Reshaping an antibody against a Rhodococcus DUF7264 protein

A tryptophan lies among the strands of this DUF7264 domain-containing protein from Rhodococcus, in a site that also takes in a short helix bearing both acidic and hydrophobic side chains. The binder is an antibody Fv, numbered sequentially along each chain. All structures and shifts in binding described here are computed predictions, with no measurement to confirm them.

Target: MADALNDTKKIVRPLELTRGEDFQLIVRPQSGLFQTGTTARIDFFTDPDAGSVTASWSASVSTAQAVWKVESEVADLVKVGTAYLLYFSFPGSPRIDFCRAYGNVVRAQPRSKIS

Starting antibody: VH: QVQLQESGPGLVKPSETLSLTCTVSGGSVSSRNVAHGWIRQPPGKGLEWIGSINYSGTTYYNPSLKSRVTISVDTSKNQFSLKMNSMTAADTAVYYCARGAEILYGYDGSYTGHLFLYWGQGTLVTVSS VL: QSALTQPPSVSGAPGQRVAISCTGSSANIGGGFLVHWYQQLPRTAPKLLIYGNSNRYSGVPDRFSGSQSGTSASLVITGLQPEDEADYFCQSLDSSGNSQVFGTGTKVTVL

Here is the predicted structure of the unmutated complex.
Amino acid sequence: MADALNDTKKIVRPLELTRGEDFQLIVRPQSGLFQTGTTARIDFFTDPDAGSVTASWSASVSTAQAVWKVESEVADLVKVGTAYLLYFSFPGSPRIDFCRAYGNVVRAQPRSKIS
Amino acid sequence: QVQLQESGPGLVKPSETLSLTCTVSGGSVSSRNVAHGWIRQPPGKGLEWIGSINYSGTTYYNPSLKSRVTISVDTSKNQFSLKMNSMTAADTAVYYCARGAEILYGYDGSYTGHLFLYWGQGTLVTVSS
Amino acid sequence: QSALTQPPSVSGAPGQRVAISCTGSSANIGGGFLVHWYQQLPRTAPKLLIYGNSNRYSGVPDRFSGSQSGTSASLVITGLQPEDEADYFCQSLDSSGNSQVFGTGTKVTVL
Repeated sequence: MADALNDTKKIVRPLELTRGEDFQLIVRPQSGLFQTGTTARIDFFTDPDAGSVTASWSASVSTAQAVWKVESEVADLVKVGTAYLLYFSFPGSPRIDFCRAYGNVVRAQPRSKIS
Repeated sequence: QVQLQESGPGLVKPSETLSLTCTVSGGSVSSRNVAHGWIRQPPGKGLEWIGSINYSGTTYYNPSLKSRVTISVDTSKNQFSLKMNSMTAADTAVYYCARGAEILYGYDGSYTGHLFLYWGQGTLVTVSS
Repeated sequence: QSALTQPPSVSGAPGQRVAISCTGSSANIGGGFLVHWYQQLPRTAPKLLIYGNSNRYSGVPDRFSGSQSGTSASLVITGLQPEDEADYFCQSLDSSGNSQVFGTGTKVTVL
């Protein structure tokens, strides 16, 4: 987990959604384990410069992985082209937030999952 | 498709406890990033949010009602429930259960918004001696 | 803030444009918290109309539009139809109580 802080601010990746299907994504630490108390979230923005969140999806985080499972009724609300940030928040005083990935929403066939 | 159905008594005596249950079909009451809520509407008046419960069991309550409201989930029956103590005539209203998305504002999620995609048909609860 | 302020009623003839304001404060709409709009037909449950300030929910005609500016939001209905006669409620988050707040409601009458 410590290594994730080094690598993710510059990663641009499309976030693939398929209308009518649940969204699933698994993110594992590059090395080690996630600290207890780690949280992870995908935030969606109409205008990322203005910080205007339009949707937010929390992961289920264990020491081994972060898992998103978002029902299609919620996932279908996000428009194609919407900007997103995927970030982790690690325990601390204050908490340490770390952007793992960012990009824009696309809609494609569900032939792949990130594990 | 998701459907919600309220059940419970239509008549409650003053000072008694209201207990309502909402049965969810076509979707799981524990779906991540989904929240379930209770909203009421006195006859001829507007909507008042009572409270919500999210997938992790965190509850959110209208501050004006918080001292007498409990919202809970029963995952084995795919239901969520409202208990409201110390009912008065002012509590006479149509009670709706609802389901929708949770939106977290800020990195720490210090503020939490709920929008309601699906609503039950509503059940009239009359508080009368 | 226990409620967002809406006009009690607005009216228009078929084909006309009506606008419904939703006025809040810096603790809610002005704090950057999203505004959602619900339509309530007579003797029915509310249904989602507009979410996230300006997004039409599935099946909502494009004559409905939403916007937000400052501490206020607006729902506009163009080409008003008889079936649009209903009550309309805005909703947002109020940070002072960390609570969902609805607007006072607006009855739209089609003349």

At the outset, heavy Asn33 rests against the tryptophan, target Trp57, while the long third heavy loop runs along the strands. Both antibody chains meet at target Leu77 on the helix. Each variant is built on the best design so far, the incumbent, and compared with it.

The first variant changes heavy Tyr55 to Ser, heavy Ile103 to Asp and heavy Gly109 to Asp, and predicted affinity falls sharply. The original residues only graze the target, near Ser58, Thr54 and Arg41 respectively. The variant has no reliable pose, and those faint contacts do not explain the loss.

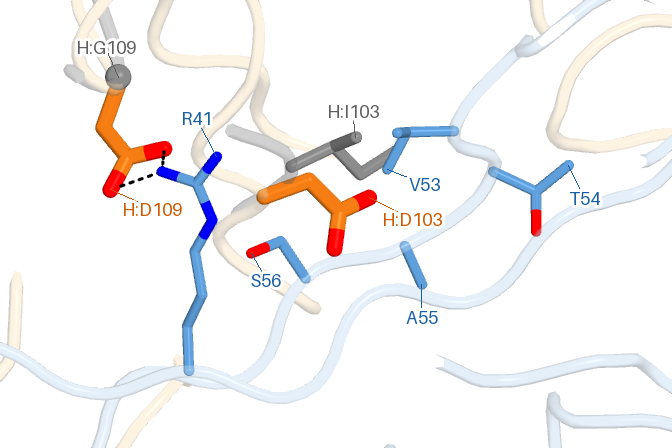
Heavy Gly109 to Asp and Ile103 to Asp near target Arg41 and Thr54, with old side chains gray, new ones orange and target residues blue. Each close-up shows one of several predicted models, with close polar atoms joined by dashes; the text goes by what most predictions agree on, which may be fewer bonds.

Changing light Tyr51 to Lys greatly decreases predicted affinity. This framework tyrosine lies against target Leu77 and hydrogen bonds to its backbone. The variant cannot be placed with confidence, but a flexible, charged chain is plausibly a poor substitute for a ring beside a leucine.

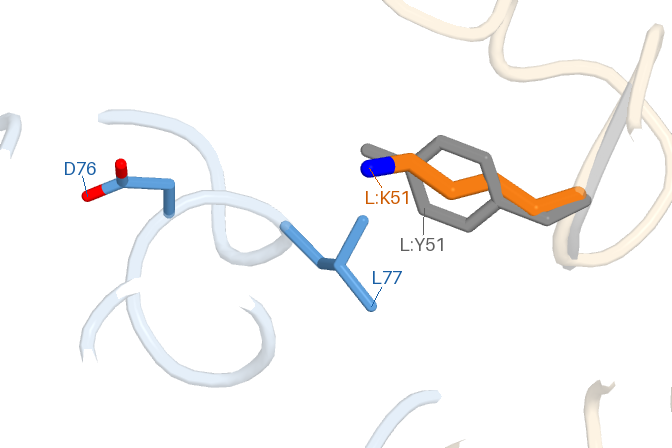
Light Tyr51 to Lys, overlaid on the incumbent's pose beside target Asp76 and Leu77.

With heavy Tyr107 to Arg, heavy Leu117 to Tyr and light Tyr57 to Phe, the modelled interface improves. Heavy position 107 trades packing against target Tyr87 and Asp97 for a salt bridge to that aspartate. Heavy Tyr117 still touches target Glu73 and Leu77 and adds a hydrogen bond to the glutamate, while light Phe57 stays against the leucine. Better pairing with the target's acids may explain the gain, though no replacement is isolated. All three carry forward.

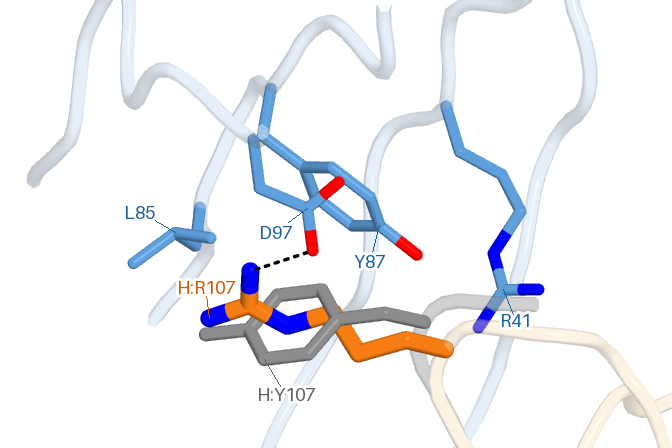
Heavy Tyr107 to Arg with target Arg41, Tyr87 and Asp97.

Next comes heavy Arg32 to Ser, and predicted affinity rises. In the first heavy loop, the arginine hydrogen bonds to the backbone of target Ser58 and Ala59 and leans on Ser60. Serine bonds to the backbone of target Lys69 instead. A short polar side chain probably fits here with less cost in lost flexibility. This variant becomes the incumbent.

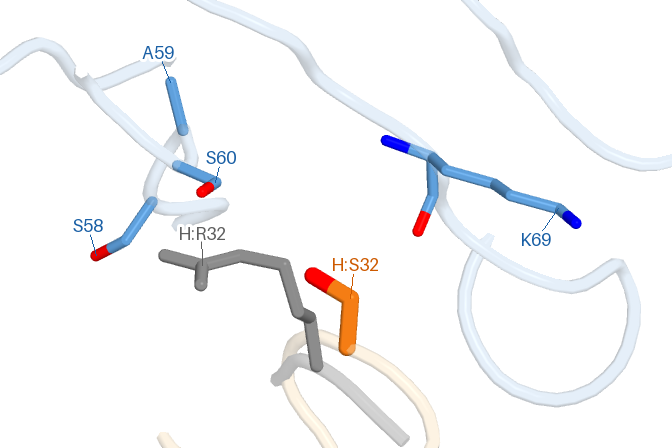
Heavy Arg32 to Ser among target Ser58, Ala59, Ser60 and Lys69.

Combining heavy Ser31 to Thr, heavy Ile103 to Leu and heavy Arg107 to Ser makes the modelled interface deteriorate badly. In the incumbent, heavy Ser31 hydrogen bonds to target Glu71, heavy Ile103 brushes a strand and heavy Arg107 pairs with target Asp97. Serine cannot supply that salt bridge, but with three changes and no dependable pose, the cause stays open.

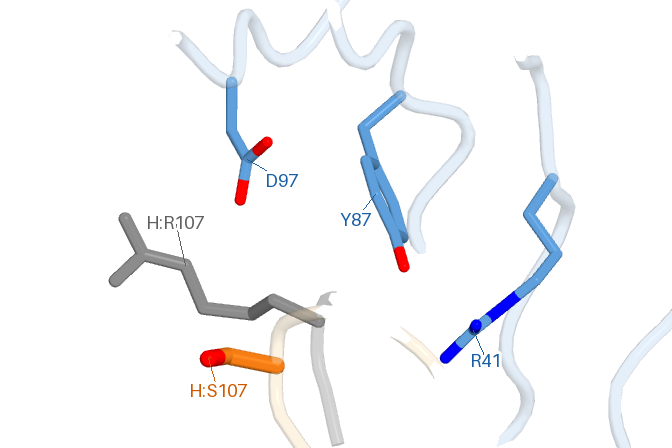
Heavy Arg107 to Ser, overlaid on the incumbent's pose near target Arg41, Tyr87 and Asp97.

Heavy Ser31 to Ile, on its own, sends predicted affinity falling steeply. No trustworthy pose emerges. Isoleucine has no hydroxyl to offer target Glu71, and a branched hydrocarbon beside that carboxylate is likely unfavorable.

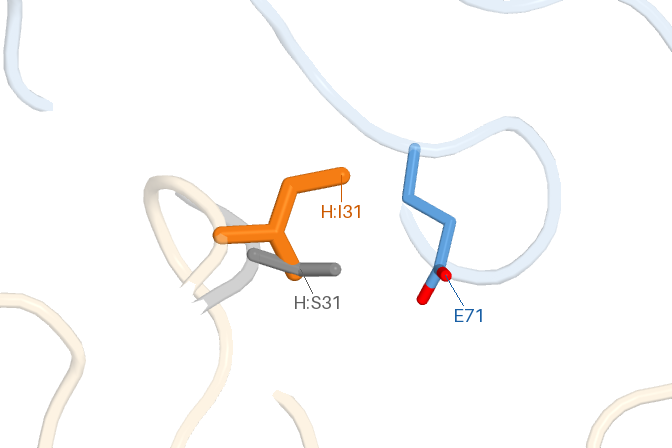
Heavy Ser31 to Ile beside target Glu71.

When heavy Ser32 to Leu joins heavy Ala101 to Gln and light Tyr51 to Ala, predicted affinity decreases. Heavy Leu32 gives up the bond to target Lys69 and nestles against Ala59, Ser60 and Trp68. Heavy Gln101 reaches target Val74, and light Ala51 touches target Leu77 without the tyrosine's hydrogen bond. Elsewhere, heavy Ser31 loses its bond to target Glu71, and heavy Arg99 and Tyr117 lose their polar links to target Glu73. The added packing, and a new bond from heavy Tyr117 to target Glu71, apparently fail to compensate.

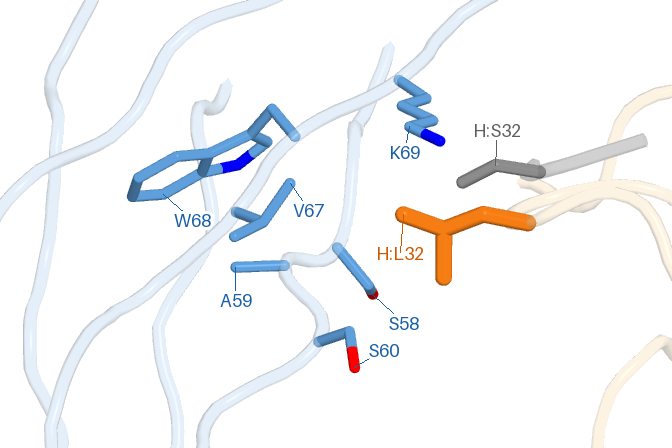
Heavy Ser32 to Leu with target Ala59, Ser60, Trp68 and Lys69.

Another variant carries heavy Val34 to Arg, heavy Gly106 to Phe and light Arg56 to Glu, and the modelled interface deteriorates severely. Beforehand, heavy Val34 skims the target helix, heavy Gly106 makes a backbone hydrogen bond to target Arg41, and light Arg56 has no lasting contact. The larger heavy-chain residues may crowd the target, though there is no credible pose to check.

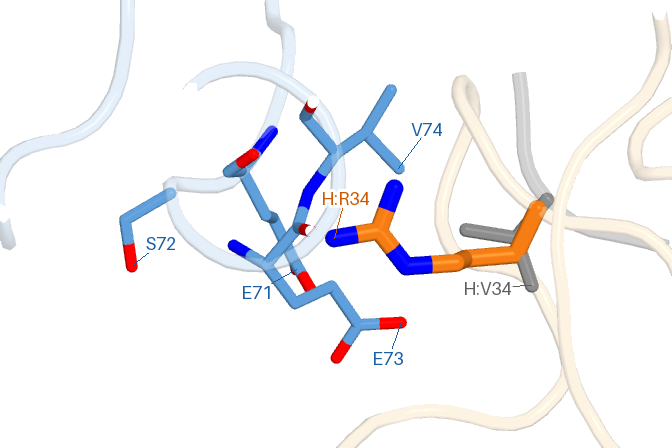
Heavy Val34 to Arg, overlaid on the incumbent's pose near target Glu71, Glu73 and Val74.

After the single replacement of light Tyr51 to Asn, predicted affinity falls. Asparagine keeps both the packing and the backbone hydrogen bond at target Leu77, so the local contacts do not explain it. Farther away, heavy Ser31, Arg99 and Tyr117 again lose polar links to target Glu71 and Glu73, despite some new packing nearby. The tyrosine ring may help set how the whole antibody sits.

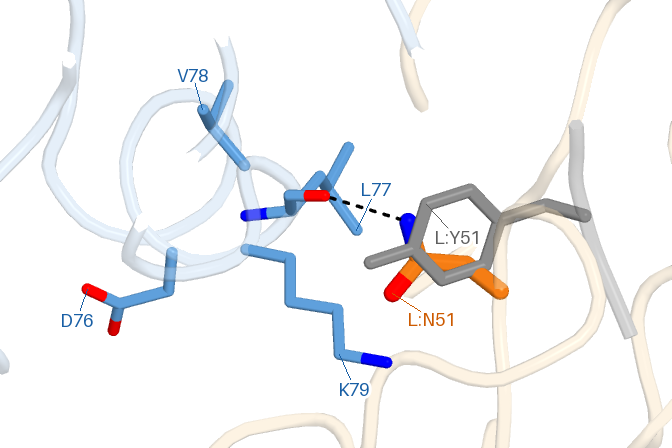
Light Tyr51 to Asn beside target Asp76, Leu77 and Lys79.

Heavy Ser32 to Arg, heavy Ala101 to Pro and heavy Arg107 to Tyr together bring a large decrease in predicted affinity. The two reversions remove the side chains that engage target Lys69 and Asp97, while proline may distort the third heavy loop near target Leu77. The pose is uncertain, and the effects cannot be separated.

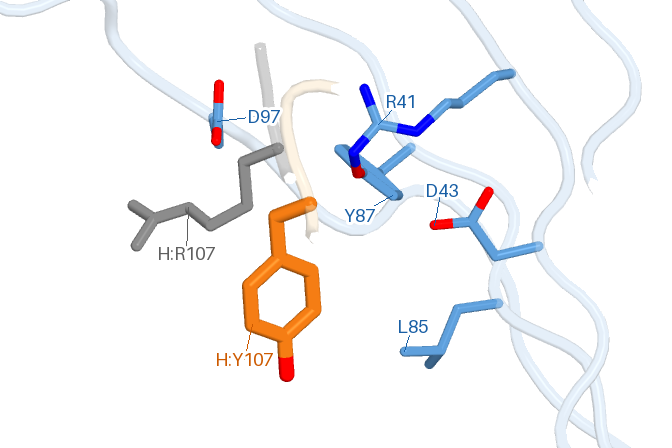
Heavy Arg107 to Tyr with target Arg41, Tyr87 and Asp97.

With heavy Ile103 to Thr, light Tyr51 to Glu and light Arg56 to Ser, predicted affinity falls a long way. Heavy position 103 still only brushes the strand, and light position 56 still lacks a steady partner. Light Glu51 touches target Leu77 but loses the backbone bond. Its charge may also sit poorly near target Asp76, although the other replacements could contribute.

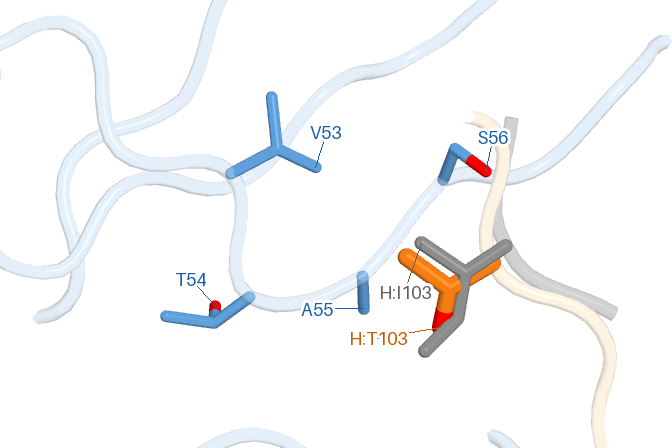
Heavy Ile103 to Thr along target Val53, Thr54, Ala55 and Ser56.

The combination of heavy Val34 to Pro, heavy Ile103 to Ser and heavy Gly106 to Tyr makes the modelled interface deteriorate greatly. The first two positions start with only glancing contacts, whereas the glycine bonds to target Arg41. No convincing pose results. As with phenylalanine, a ring may not fit in place of this glycine, but neither is tested alone.

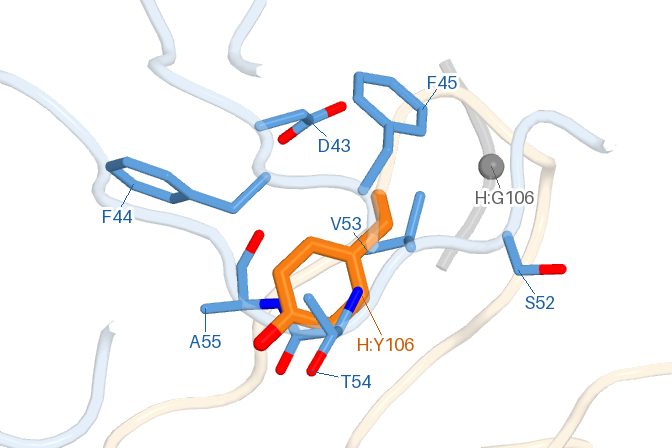
Heavy Gly106 to Tyr, overlaid on the incumbent's pose near target Asp43, Phe45 and Val53.

For heavy Gly100 to Ala, heavy Tyr118 to Asn and light Leu34 to Pro, predicted affinity increases. Heavy position 100 has no stable contact before or after, heavy position 118 still grazes target Glu73, and light position 34 goes from packing against target Thr54 to skimming Val53. The gain may therefore be indirect. Heavy Ile103 now settles onto target Thr54 and Ala55, heavy Tyr117 leaves target Leu77, and both heavy Tyr117 and Arg99 switch their polar links from target Glu73 to Glu71. The three replacements enter the incumbent together, with no way to divide the credit.

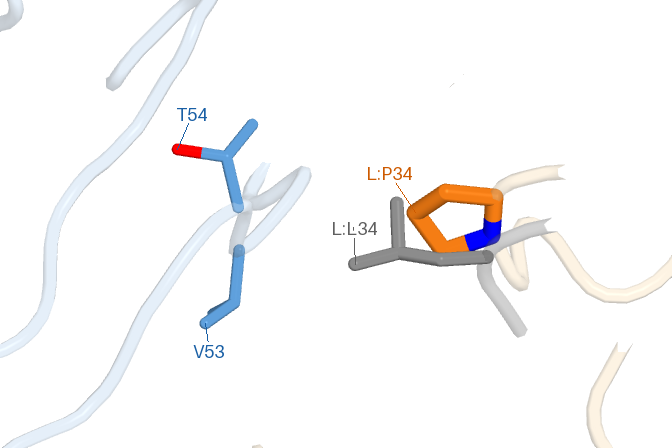
Light Leu34 to Pro beside target Val53 and Thr54.

Changing heavy Val34 to Ile, heavy Leu104 to Pro and heavy Leu115 to Ile sharply decreases predicted affinity. Heavy Ile34 gains packing against target Val74, and heavy Ile115 loses a faint touch on target Leu77. Heavy Pro104 rests on target Ser56 but loses the leucine's backbone bond to it, along with the contact to target Arg41. Proline has no amide hydrogen to donate, which makes it a reasonable suspect.

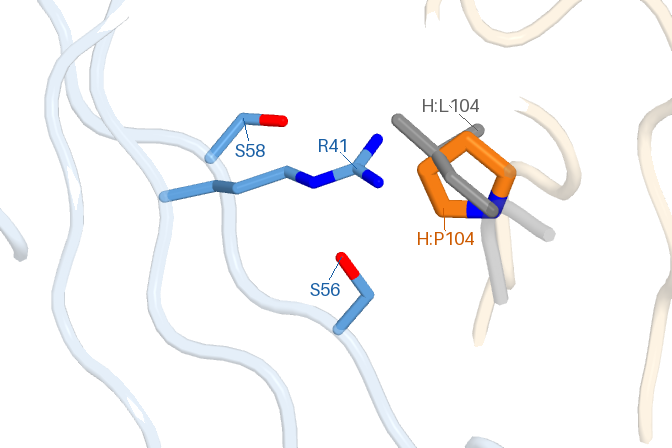
Heavy Leu104 to Pro with target Arg41, Ser56 and Ser58.

Under heavy Asn33 to Arg, heavy Arg99 to Ile and heavy Glu102 to Arg, the modelled interface deteriorates drastically. The incumbent's asparagine lies on target Trp57 and bonds to the backbone of Ser58, its arginine pairs with target Glu71, and its glutamate just reaches target Ser56. The variant has no reliable placement, perhaps because two specific anchors go at once.

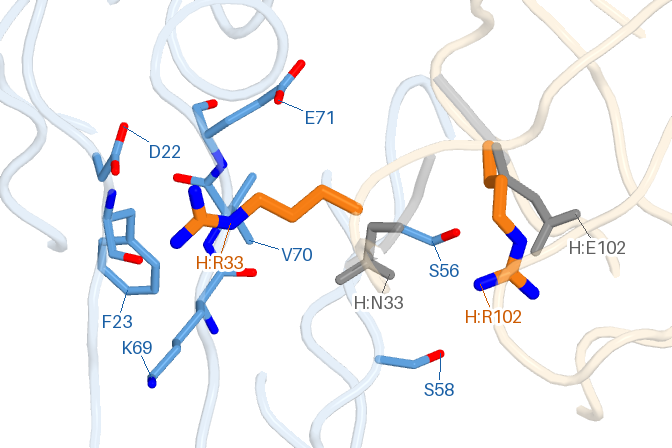
Heavy Asn33 to Arg and Glu102 to Arg, overlaid on the incumbent's pose near target Ser56, Ser58 and Glu71.

With heavy Ser31 to Arg, predicted affinity decreases. Arginine forms a salt bridge to target Asp22 and lies against target Glu71, but the serine's hydrogen bond to that glutamate is gone. A small, well-placed donor seems to be worth more here than a new charge pair on a long side chain.

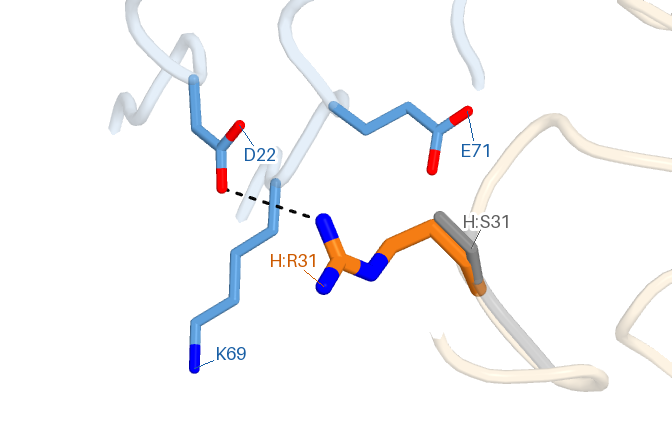
Heavy Ser31 to Arg with target Asp22, Lys69 and Glu71.

The best design overall carries heavy Arg32 to Ser, Gly100 to Ala, Tyr107 to Arg, Leu117 to Tyr and Tyr118 to Asn, plus light Leu34 to Pro and Tyr57 to Phe. Its predicted affinity is far above that of the start, and its interface is modelled with confidence.

Final antibody: VH: QVQLQESGPGLVKPSETLSLTCTVSGGSVSSSNVAHGWIRQPPGKGLEWIGSINYSGTTYYNPSLKSRVTISVDTSKNQFSLKMNSMTAADTAVYYCARAAEILYGRDGSYTGHLFYNWGQGTLVTVSS VL: QSALTQPPSVSGAPGQRVAISCTGSSANIGGGFPVHWYQQLPRTAPKLLIYGNSNRFSGVPDRFSGSQSGTSASLVITGLQPEDEADYFCQSLDSSGNSQVFGTGTKVTVL

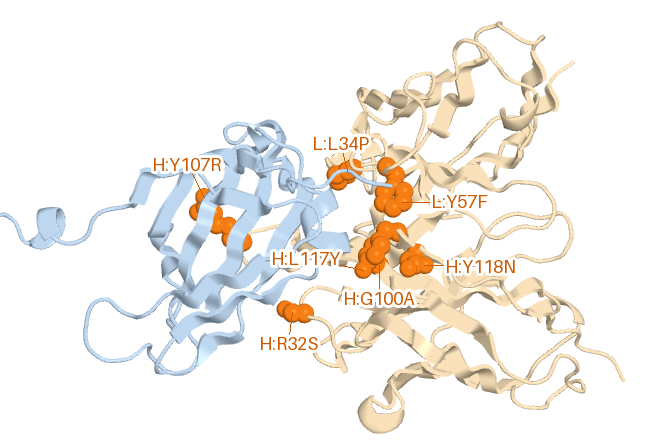
The whole final complex, with the target pale blue, the antibody pale orange and side chains that differ from the start as orange spheres.

Against this target, the predictions favor small polar residues in the first heavy loop: Ser31 for target Glu71, Ser32 for the backbone of target Lys69, and Asn33 for target Trp57 and Ser58. Single replacements support the two serines. Target Glu71 also takes a positive charge from heavy Arg99 and a hydrogen bond from heavy Tyr117. At target Leu77, the favored partners are aromatic, light Phe57 and especially light Tyr51, for which neither lysine nor asparagine can stand in.

Along the strands, the predictions favor hydrophobic packing from heavy Ile103, Leu104 and Tyr105, with backbone hydrogen bonds from heavy Leu104, Gly106 and Arg107. That arginine's salt bridge to target Asp97 is absent from the final model, so the need for its charge is uncertain. The clearest things to avoid are bulky side chains at heavy 31 and 32 and loss of the tyrosine at light 51. Proline at heavy 104 and rings at heavy 106 also look unfavorable, though that evidence comes only from combined replacements.